Biochemist: The target is a type II toxin-antitoxin system RelE/ParE family toxin from Limosilactobacillus fermentum, and the binder is a nanobody.

Target sequence: MEIILEKTTKPFFKKHAGSQALAKERIGAILEREQATGLTKVKLALRQPVAGRPCFELRCNLAKLGSVRVAFILDGQVARIWFISTSLQKATFTSEVSRVLREVSK

Starting nanobody: QLQLQESGPGLVKPSETLSLTCTVSGGSVSDVDYAWGWIRQPPGKGLEWIGHIYSGRYTIYNPSLENRVTISVDTSKNQFSLKLSSVTAADTAVYYCARRDLSSDRPVTLADLYRGQGTLVTVSS

Predicted starting complex, target first:
């Protein structure tokens, strides 16, 4: 599974310097396992599509950062990461993703 | 009262294409809260995910099968289908159509997916 971090994730990695390689590794491992087992532990981040595809979310443990929520799309064996946040509640995360997508489309 | 019913040939010759249909009643294949797909269980083995179709348009397949599998939707008949090409004896299994709830926050396993009764497909000369 190839992980591509979209430009929309740059603020997160600027705030959490040095976590980019760990995030790619951990997200990649989760998604490889999920594709082998049916994606049953990922869910929609938004009802509307992103870049013409379903936008999913997953939970990922980034060691000292703790648990994060990740918004992504799948394109074959590539996962494009659109947003990462330490938000604990899904409603807060969904609002954050929606805001990021509105800003990109301006 | 959702019901999923698998149909199709129970015997397929090696190298040919396995073709199954799932008829949905008590729900809609167009419901954006759900993905529709297929799982299978080879004899004496665990459940294996084949793939799901989202919004009647986007398919995501198990990487081990993706070069041989096609899942599609016929919204006018409220059905979705599986085609698996170039079959071998290793493709002998009970095939289930299954529904994935995309709106749920609860983690689940393949065994927990809502599915039909299953249909045995044997690949044999």
């Amino acid at each position: 599974m190839e992980i591509i971090l979209e430009k929309t994730t740059k603020p997160f990695f600027k705030k959490h310097a040095g976590s980019q390689a760990l995030a790619k590794e951990r997200i990649g491992a989760i998604l490889e396992r999920e594709q082998a087992t049916g994606l049953t532990k990922v869910k929609l981040a938004l009802r509307q599509p992103v870049a013409g595809r379903p936008c999913f979310e997953l939970r990922c443990n980034l060691a000292k950062l703790g648990s994060v929520r990740v918004a992504f799309i799948l394109d074959g064996q590539v996962a494009r990461i659109w947003f990462i946040s330490t938000s604990l509640q899904k409603a807060t995360f969904t609002s954050e993703v929606s805001r990021v997508l509105r800003e990109v489309s301006k | 009262q959702l019901q999923l019913q698998e149909s199709g040939p129970g015997l397929v010759k090696p190298s040919e294409t396995l073709s199954l249909t799932c008829t949905v009643s008590g729900g809609s294949v167009s419901d954006v809260d759900y993905a529709w797909g297929w799982i299978r269980q080879p004899p004496g083995k665990g459940l294996e995910w084949i793939g799901h179709i989202y919004s009647g348009r986007y398919t995501i397949y198990n990487p081990s099968l993706e070069n041989r599998v096609t899942i599609s939707v016929d919204t006018s008949k409220n059905q979705f289908s599986l085609k698996l090409s170039s079959v071998t004896a290793a493709d002998t299994a009970v095939y289930y159509c299954a529904r994935r709830d995309l709106s749920s926050d609860r983690p689940v396993t393949l065994a927990d997916l809502y599915r039909g009764q299953g249909t045995l497909v044997t690949v044999s000369s």

Numbering sequentially along each chain, where does the nanobody sit?

Structural biologist: It covers the target loop from Gly38 to Leu44 and nearby Gln35, Arg47, Pro54 and Phe56. CDR3 meets the loop, CDR2 rests around Phe56, CDR1 reaches Arg47, and the framework touches Gln35. Every structure and effect on binding here comes from computation rather than experiment.

Biochemist: What does p.Ser104Ala do in CDR3?

Structural biologist: It is expected to make little difference, so the start remains our baseline. Either residue only grazes target Lys43, suggesting the hydroxyl contributes little.

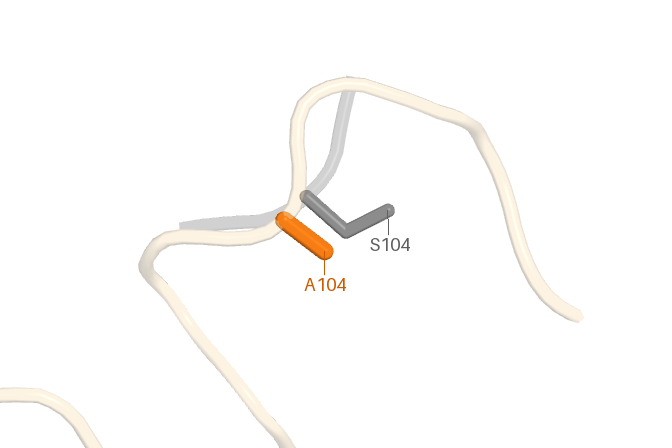
The p.Ser104Ala site, with the old side chain gray and the new one orange; target residues, blue in close-ups, are too distant to appear here. The close-ups each come from a single predicted structure, whose polar contacts are dashed; the discussion ignores those that don't recur across predictions.

Biochemist: And p.Leu113Ile, further along CDR3?

Structural biologist: No real effect is expected, and leucine stays. Neither isomer keeps in contact with the target.

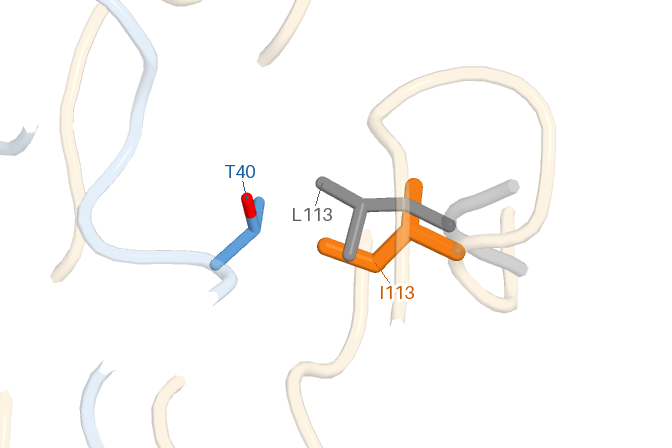
The p.Leu113Ile change with target Thr40.

Biochemist: What about p.Tyr58Glu in CDR2?

Structural biologist: That is expected to hurt, so tyrosine stays. It lies against target Gly52, Arg53 and Pro54 and hydrogen-bonds to the Gly52 backbone. Glutamate loses that bond and the Pro54 contact. A carboxylate is probably a poor substitute for a ring against nonpolar proline.

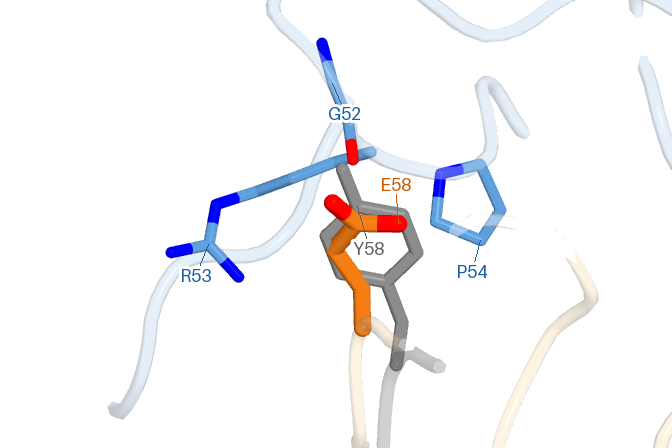
Target Gly52, Arg53 and Pro54 around p.Tyr58Glu.

Biochemist: How does p.Leu102Tyr fare in CDR3?

Structural biologist: It is predicted to be neutral, and the baseline stands. Leucine rests on target Leu44. Tyrosine also reaches Leu39, Lys43 and Phe56, and its backbone hydrogen-bonds to that of Leu44. Broader contact alone does not make a better design.

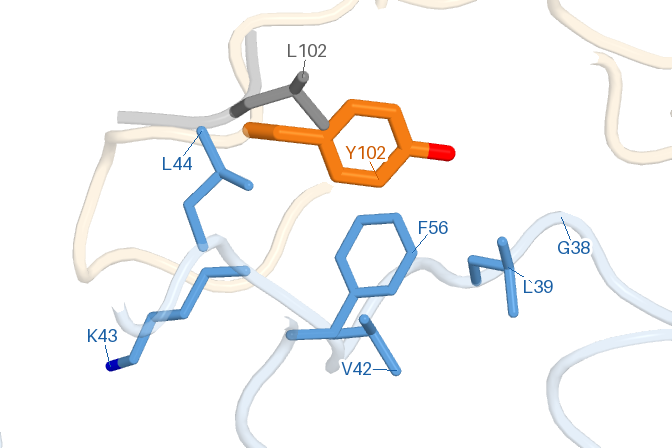
The p.Leu102Tyr change among target Leu39, Lys43, Leu44 and Phe56.

Biochemist: And next door, p.Ser103Ile?

Structural biologist: This change is expected to help, and it enters the baseline. Serine has no lasting target contact, while isoleucine brushes target Arg47. Added nonpolar surface may be useful, though so light a touch hardly explains the gain.

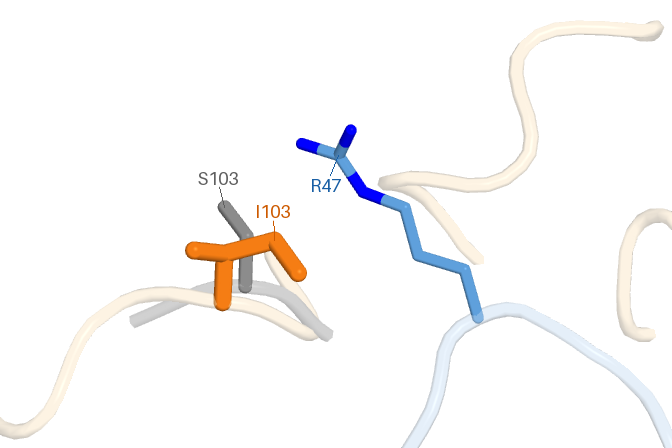
The p.Ser103Ile change beside target Arg47.

Biochemist: What happens with p.Val32Trp in CDR1?

Structural biologist: Predicted binding holds level, so valine remains. It sits against target Arg47, whereas tryptophan gives that up and only skims Leu44. The large ring finds little to engage.

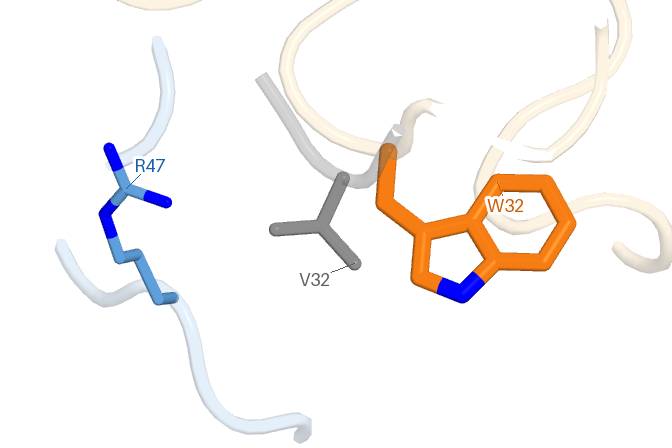
Target Arg47 near p.Val32Trp.

Biochemist: What of p.Arg57Gly in CDR2?

Structural biologist: It is expected to help and is carried forward with Ile103. Neither residue steadily touches the target, but neighbouring binder Tyr58 switches its hydrogen bond from the backbone of target Gly52 to that of Leu74. Glycine's flexibility may let the loop settle differently.

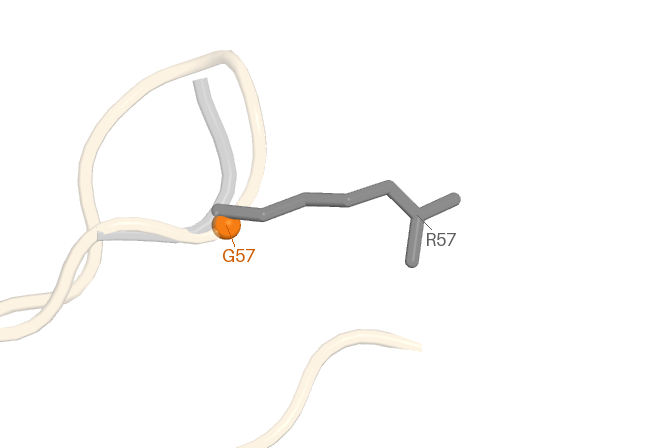
The p.Arg57Gly site, with no target residue near enough to draw.

Biochemist: How about p.Ile103Ala?

Structural biologist: Alanine is expected to hurt, so isoleucine is kept. In the current baseline, Ile103 nestles against target Leu44 and Arg47. Alanine holds neither, and the backbone of binder Ser104 loses its hydrogen bond to target Lys43. A methyl group seems too short here.

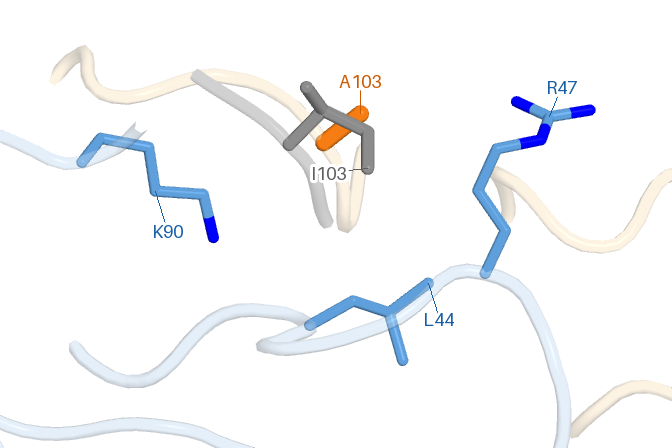
The p.Ile103Ala change with target Leu44, Arg47 and Lys90.

Biochemist: And p.Asp101Ser, also in CDR3?

Structural biologist: It is expected to hurt and is set aside. Aspartate only grazes target Lys43, and serine has no stable contact. However, binder Ile103 loses target Leu44, and binder Ser104 loses its bond to Lys43, so aspartate may support the loop's shape.

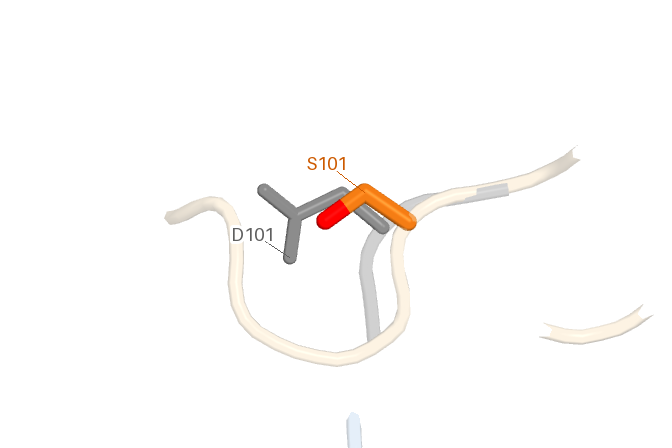
The p.Asp101Ser site, with no target residue in drawing range.

Biochemist: What does p.Asp33Asn do in CDR1?

Structural biologist: The swap is expected to hurt, leaving the baseline as it is. Aspartate forms a salt bridge with target Arg47, which asparagine scarcely touches. Since the two are similar in size, the negative charge is probably what matters.

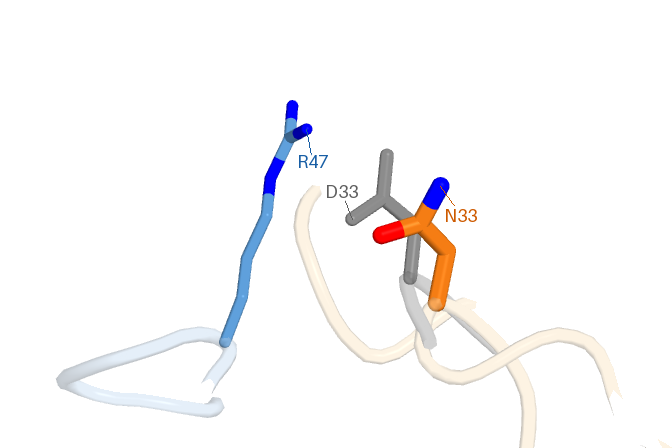
Target Arg47 beside p.Asp33Asn.

Biochemist: What about p.Ile103Gly?

Structural biologist: Glycine is expected to hurt, and isoleucine stays. As with alanine, the contacts with target Leu44 and Arg47 vanish, along with the bond from binder Ser104 to target Lys43. Both results point to a need for nonpolar bulk.

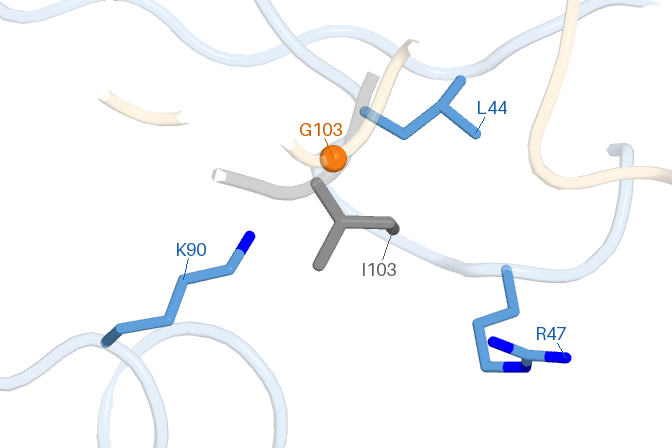
The p.Ile103Gly change with target Leu44, Arg47 and Lys90.

Biochemist: How does p.Val108Ala in CDR3 compare?

Structural biologist: Little change is expected, so valine is retained. Alanine stops packing against target Thr40 but keeps the hydrogen bond to it, which comes from the binder's backbone.

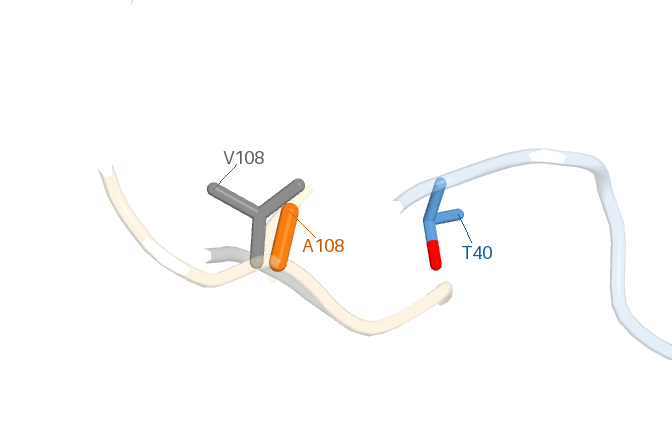
Target Thr40 next to p.Val108Ala.

Biochemist: And p.Leu102Ile?

Structural biologist: This one is expected to hurt and is not adopted. Both isomers rest on target Leu44 and pair with its backbone, so the contacts do not explain the result. Branching close to the main chain might fit poorly, a feature that leucine and the tolerated tyrosine both lack.

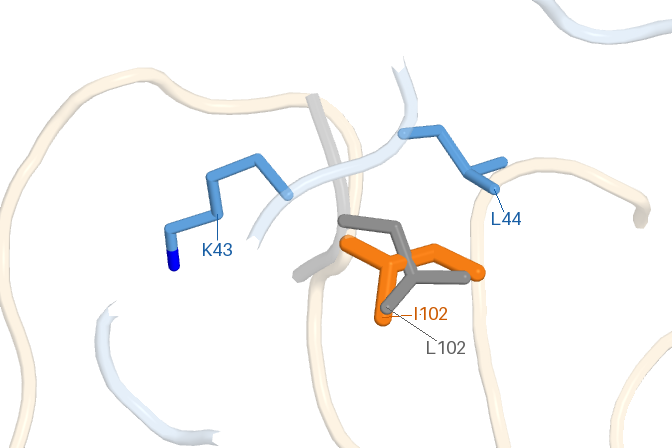
The p.Leu102Ile change by target Lys43 and Leu44.

Biochemist: What comes of p.Val108His?

Structural biologist: The design is predicted to match the baseline, which stays. Histidine preserves both valine's packing and its backbone bond to target Thr40. Taken with alanine, this suggests side-chain identity matters little here.

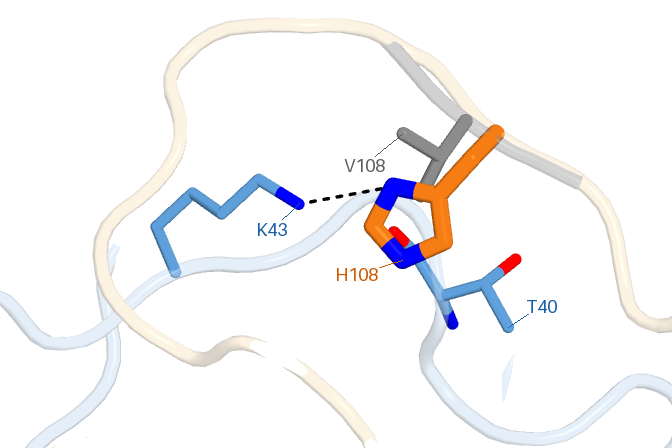
Target Thr40 and Lys43 around p.Val108His.

Biochemist: What about p.Arg100Gln in CDR3?

Structural biologist: Glutamine is expected to help, and it joins Gly57 and Ile103 in the baseline. Arginine hydrogen-bonds to the backbones of target Leu39, Thr40 and Val42; glutamine keeps only the Thr40 bond and the packing there. The contacts alone do not account for the gain. Removing a bulky positive group near target Lys41 and Lys43 may contribute.

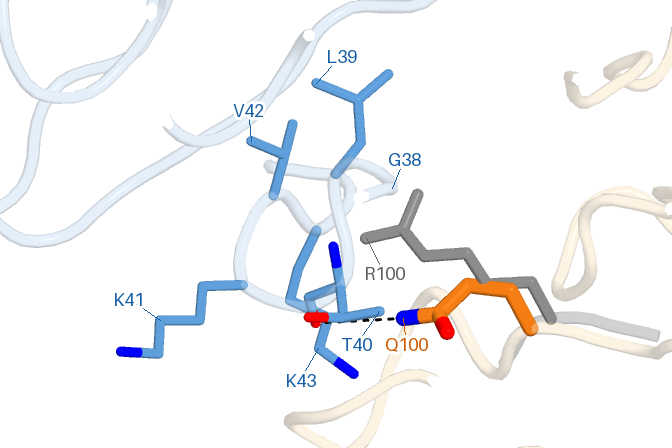
The p.Arg100Gln change against target Gly38 through Lys43.

Biochemist: And p.Val32Asp?

Structural biologist: It is expected to hurt, so valine remains. Aspartate loses the contact with target Arg47 and merely brushes Leu44. Tryptophan does likewise without penalty, so the cost may lie in the charge, perhaps because it adjoins binder Asp33.

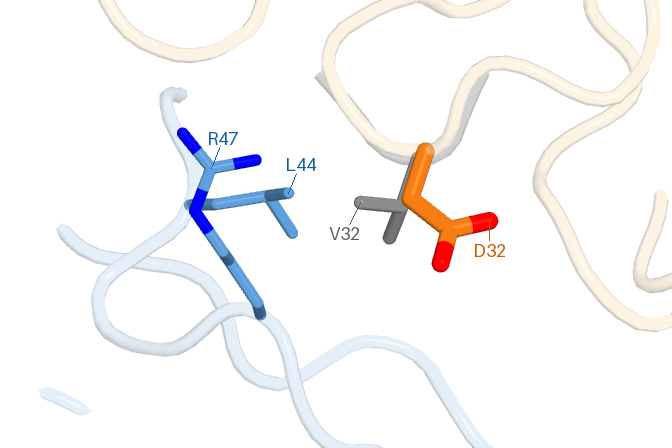
The p.Val32Asp change with target Leu44 and Arg47.

Biochemist: How does p.Gln100Thr fare?

Structural biologist: No appreciable shift is expected, and glutamine stays. Threonine gives up the bond and packing with target Thr40, while binder His52 and Tyr58 pick up target Leu39 and Phe56, respectively. Those contacts may compensate, or a smaller neutral residue may simply be enough.

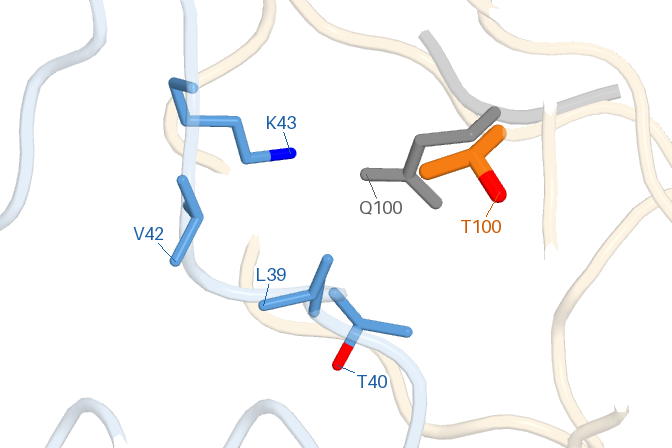
Target Leu39, Thr40, Val42 and Lys43 around p.Gln100Thr.

Biochemist: What does p.Tyr58Leu do?

Structural biologist: It is expected neither to help nor to hurt, so tyrosine is kept. Leucine loses target Arg53 and the bond to the Leu74 backbone, but holds Pro54 and adds Phe56. Set beside glutamate on the earlier baseline, this suggests that covering Pro54 matters more than hydrogen bonding.

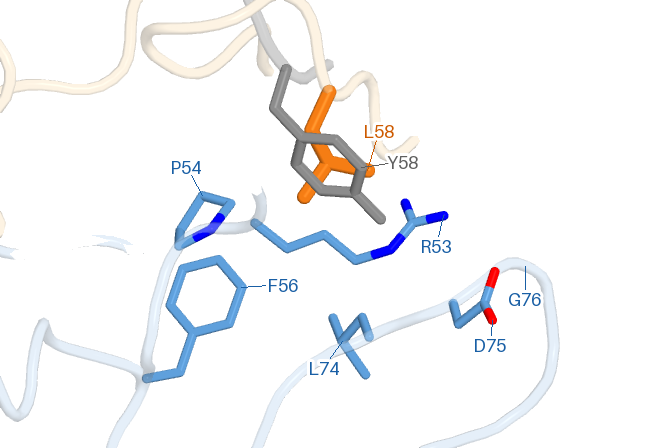
The p.Tyr58Leu change among target Arg53, Pro54, Phe56 and Leu74.

Biochemist: Which design is best overall?

Structural biologist: The one carrying p.Arg57Gly/p.Arg100Gln/p.Ser103Ile. It is predicted to bind far better than the start, and its interface is modelled with confidence.

Its sequence: QLQLQESGPGLVKPSETLSLTCTVSGGSVSDVDYAWGWIRQPPGKGLEWIGHIYSGGYTIYNPSLENRVTISVDTSKNQFSLKLSSVTAADTAVYYCARQDLISDRPVTLADLYRGQGTLVTVSS

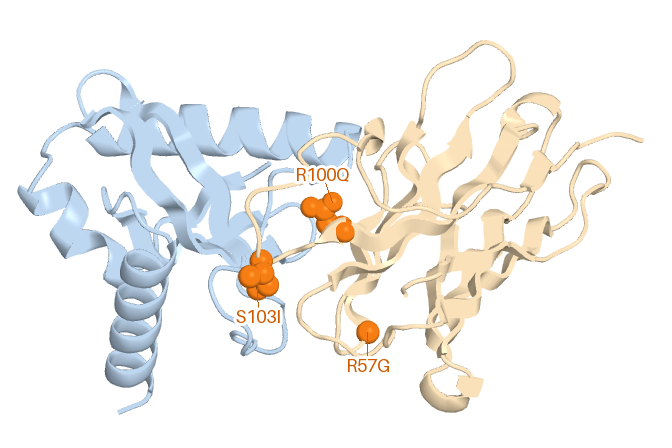
The whole final complex, with the target pale blue, the binder pale orange and the side chains that differ from the start as orange spheres.

Biochemist: So what does this target want from a binder?

Structural biologist: The predictions favor a CDR3 whose backbone hydrogen-bonds to target Thr40, Lys43 and Leu44, with binder Leu102 and Ile103 supplying nonpolar bulk over Leu44. They prefer neutral glutamine or threonine to arginine at binder position 100, and glycine to arginine at 57. Binder Asp33 supplies a negative charge for target Arg47, and position 58 suits tyrosine or leucine against target Pro54.

Binder Trp49, Tyr54 and Ile60 cover the patch around target Leu39 and Phe56, and binder Asp105 pairs with target Arg59, though no change probes these directly. Binder position 108 looks tolerant. The predictions argue against small residues at 103, isoleucine at 102, aspartate at 32, glutamate at 58, and giving up the aspartates at 33 or 101.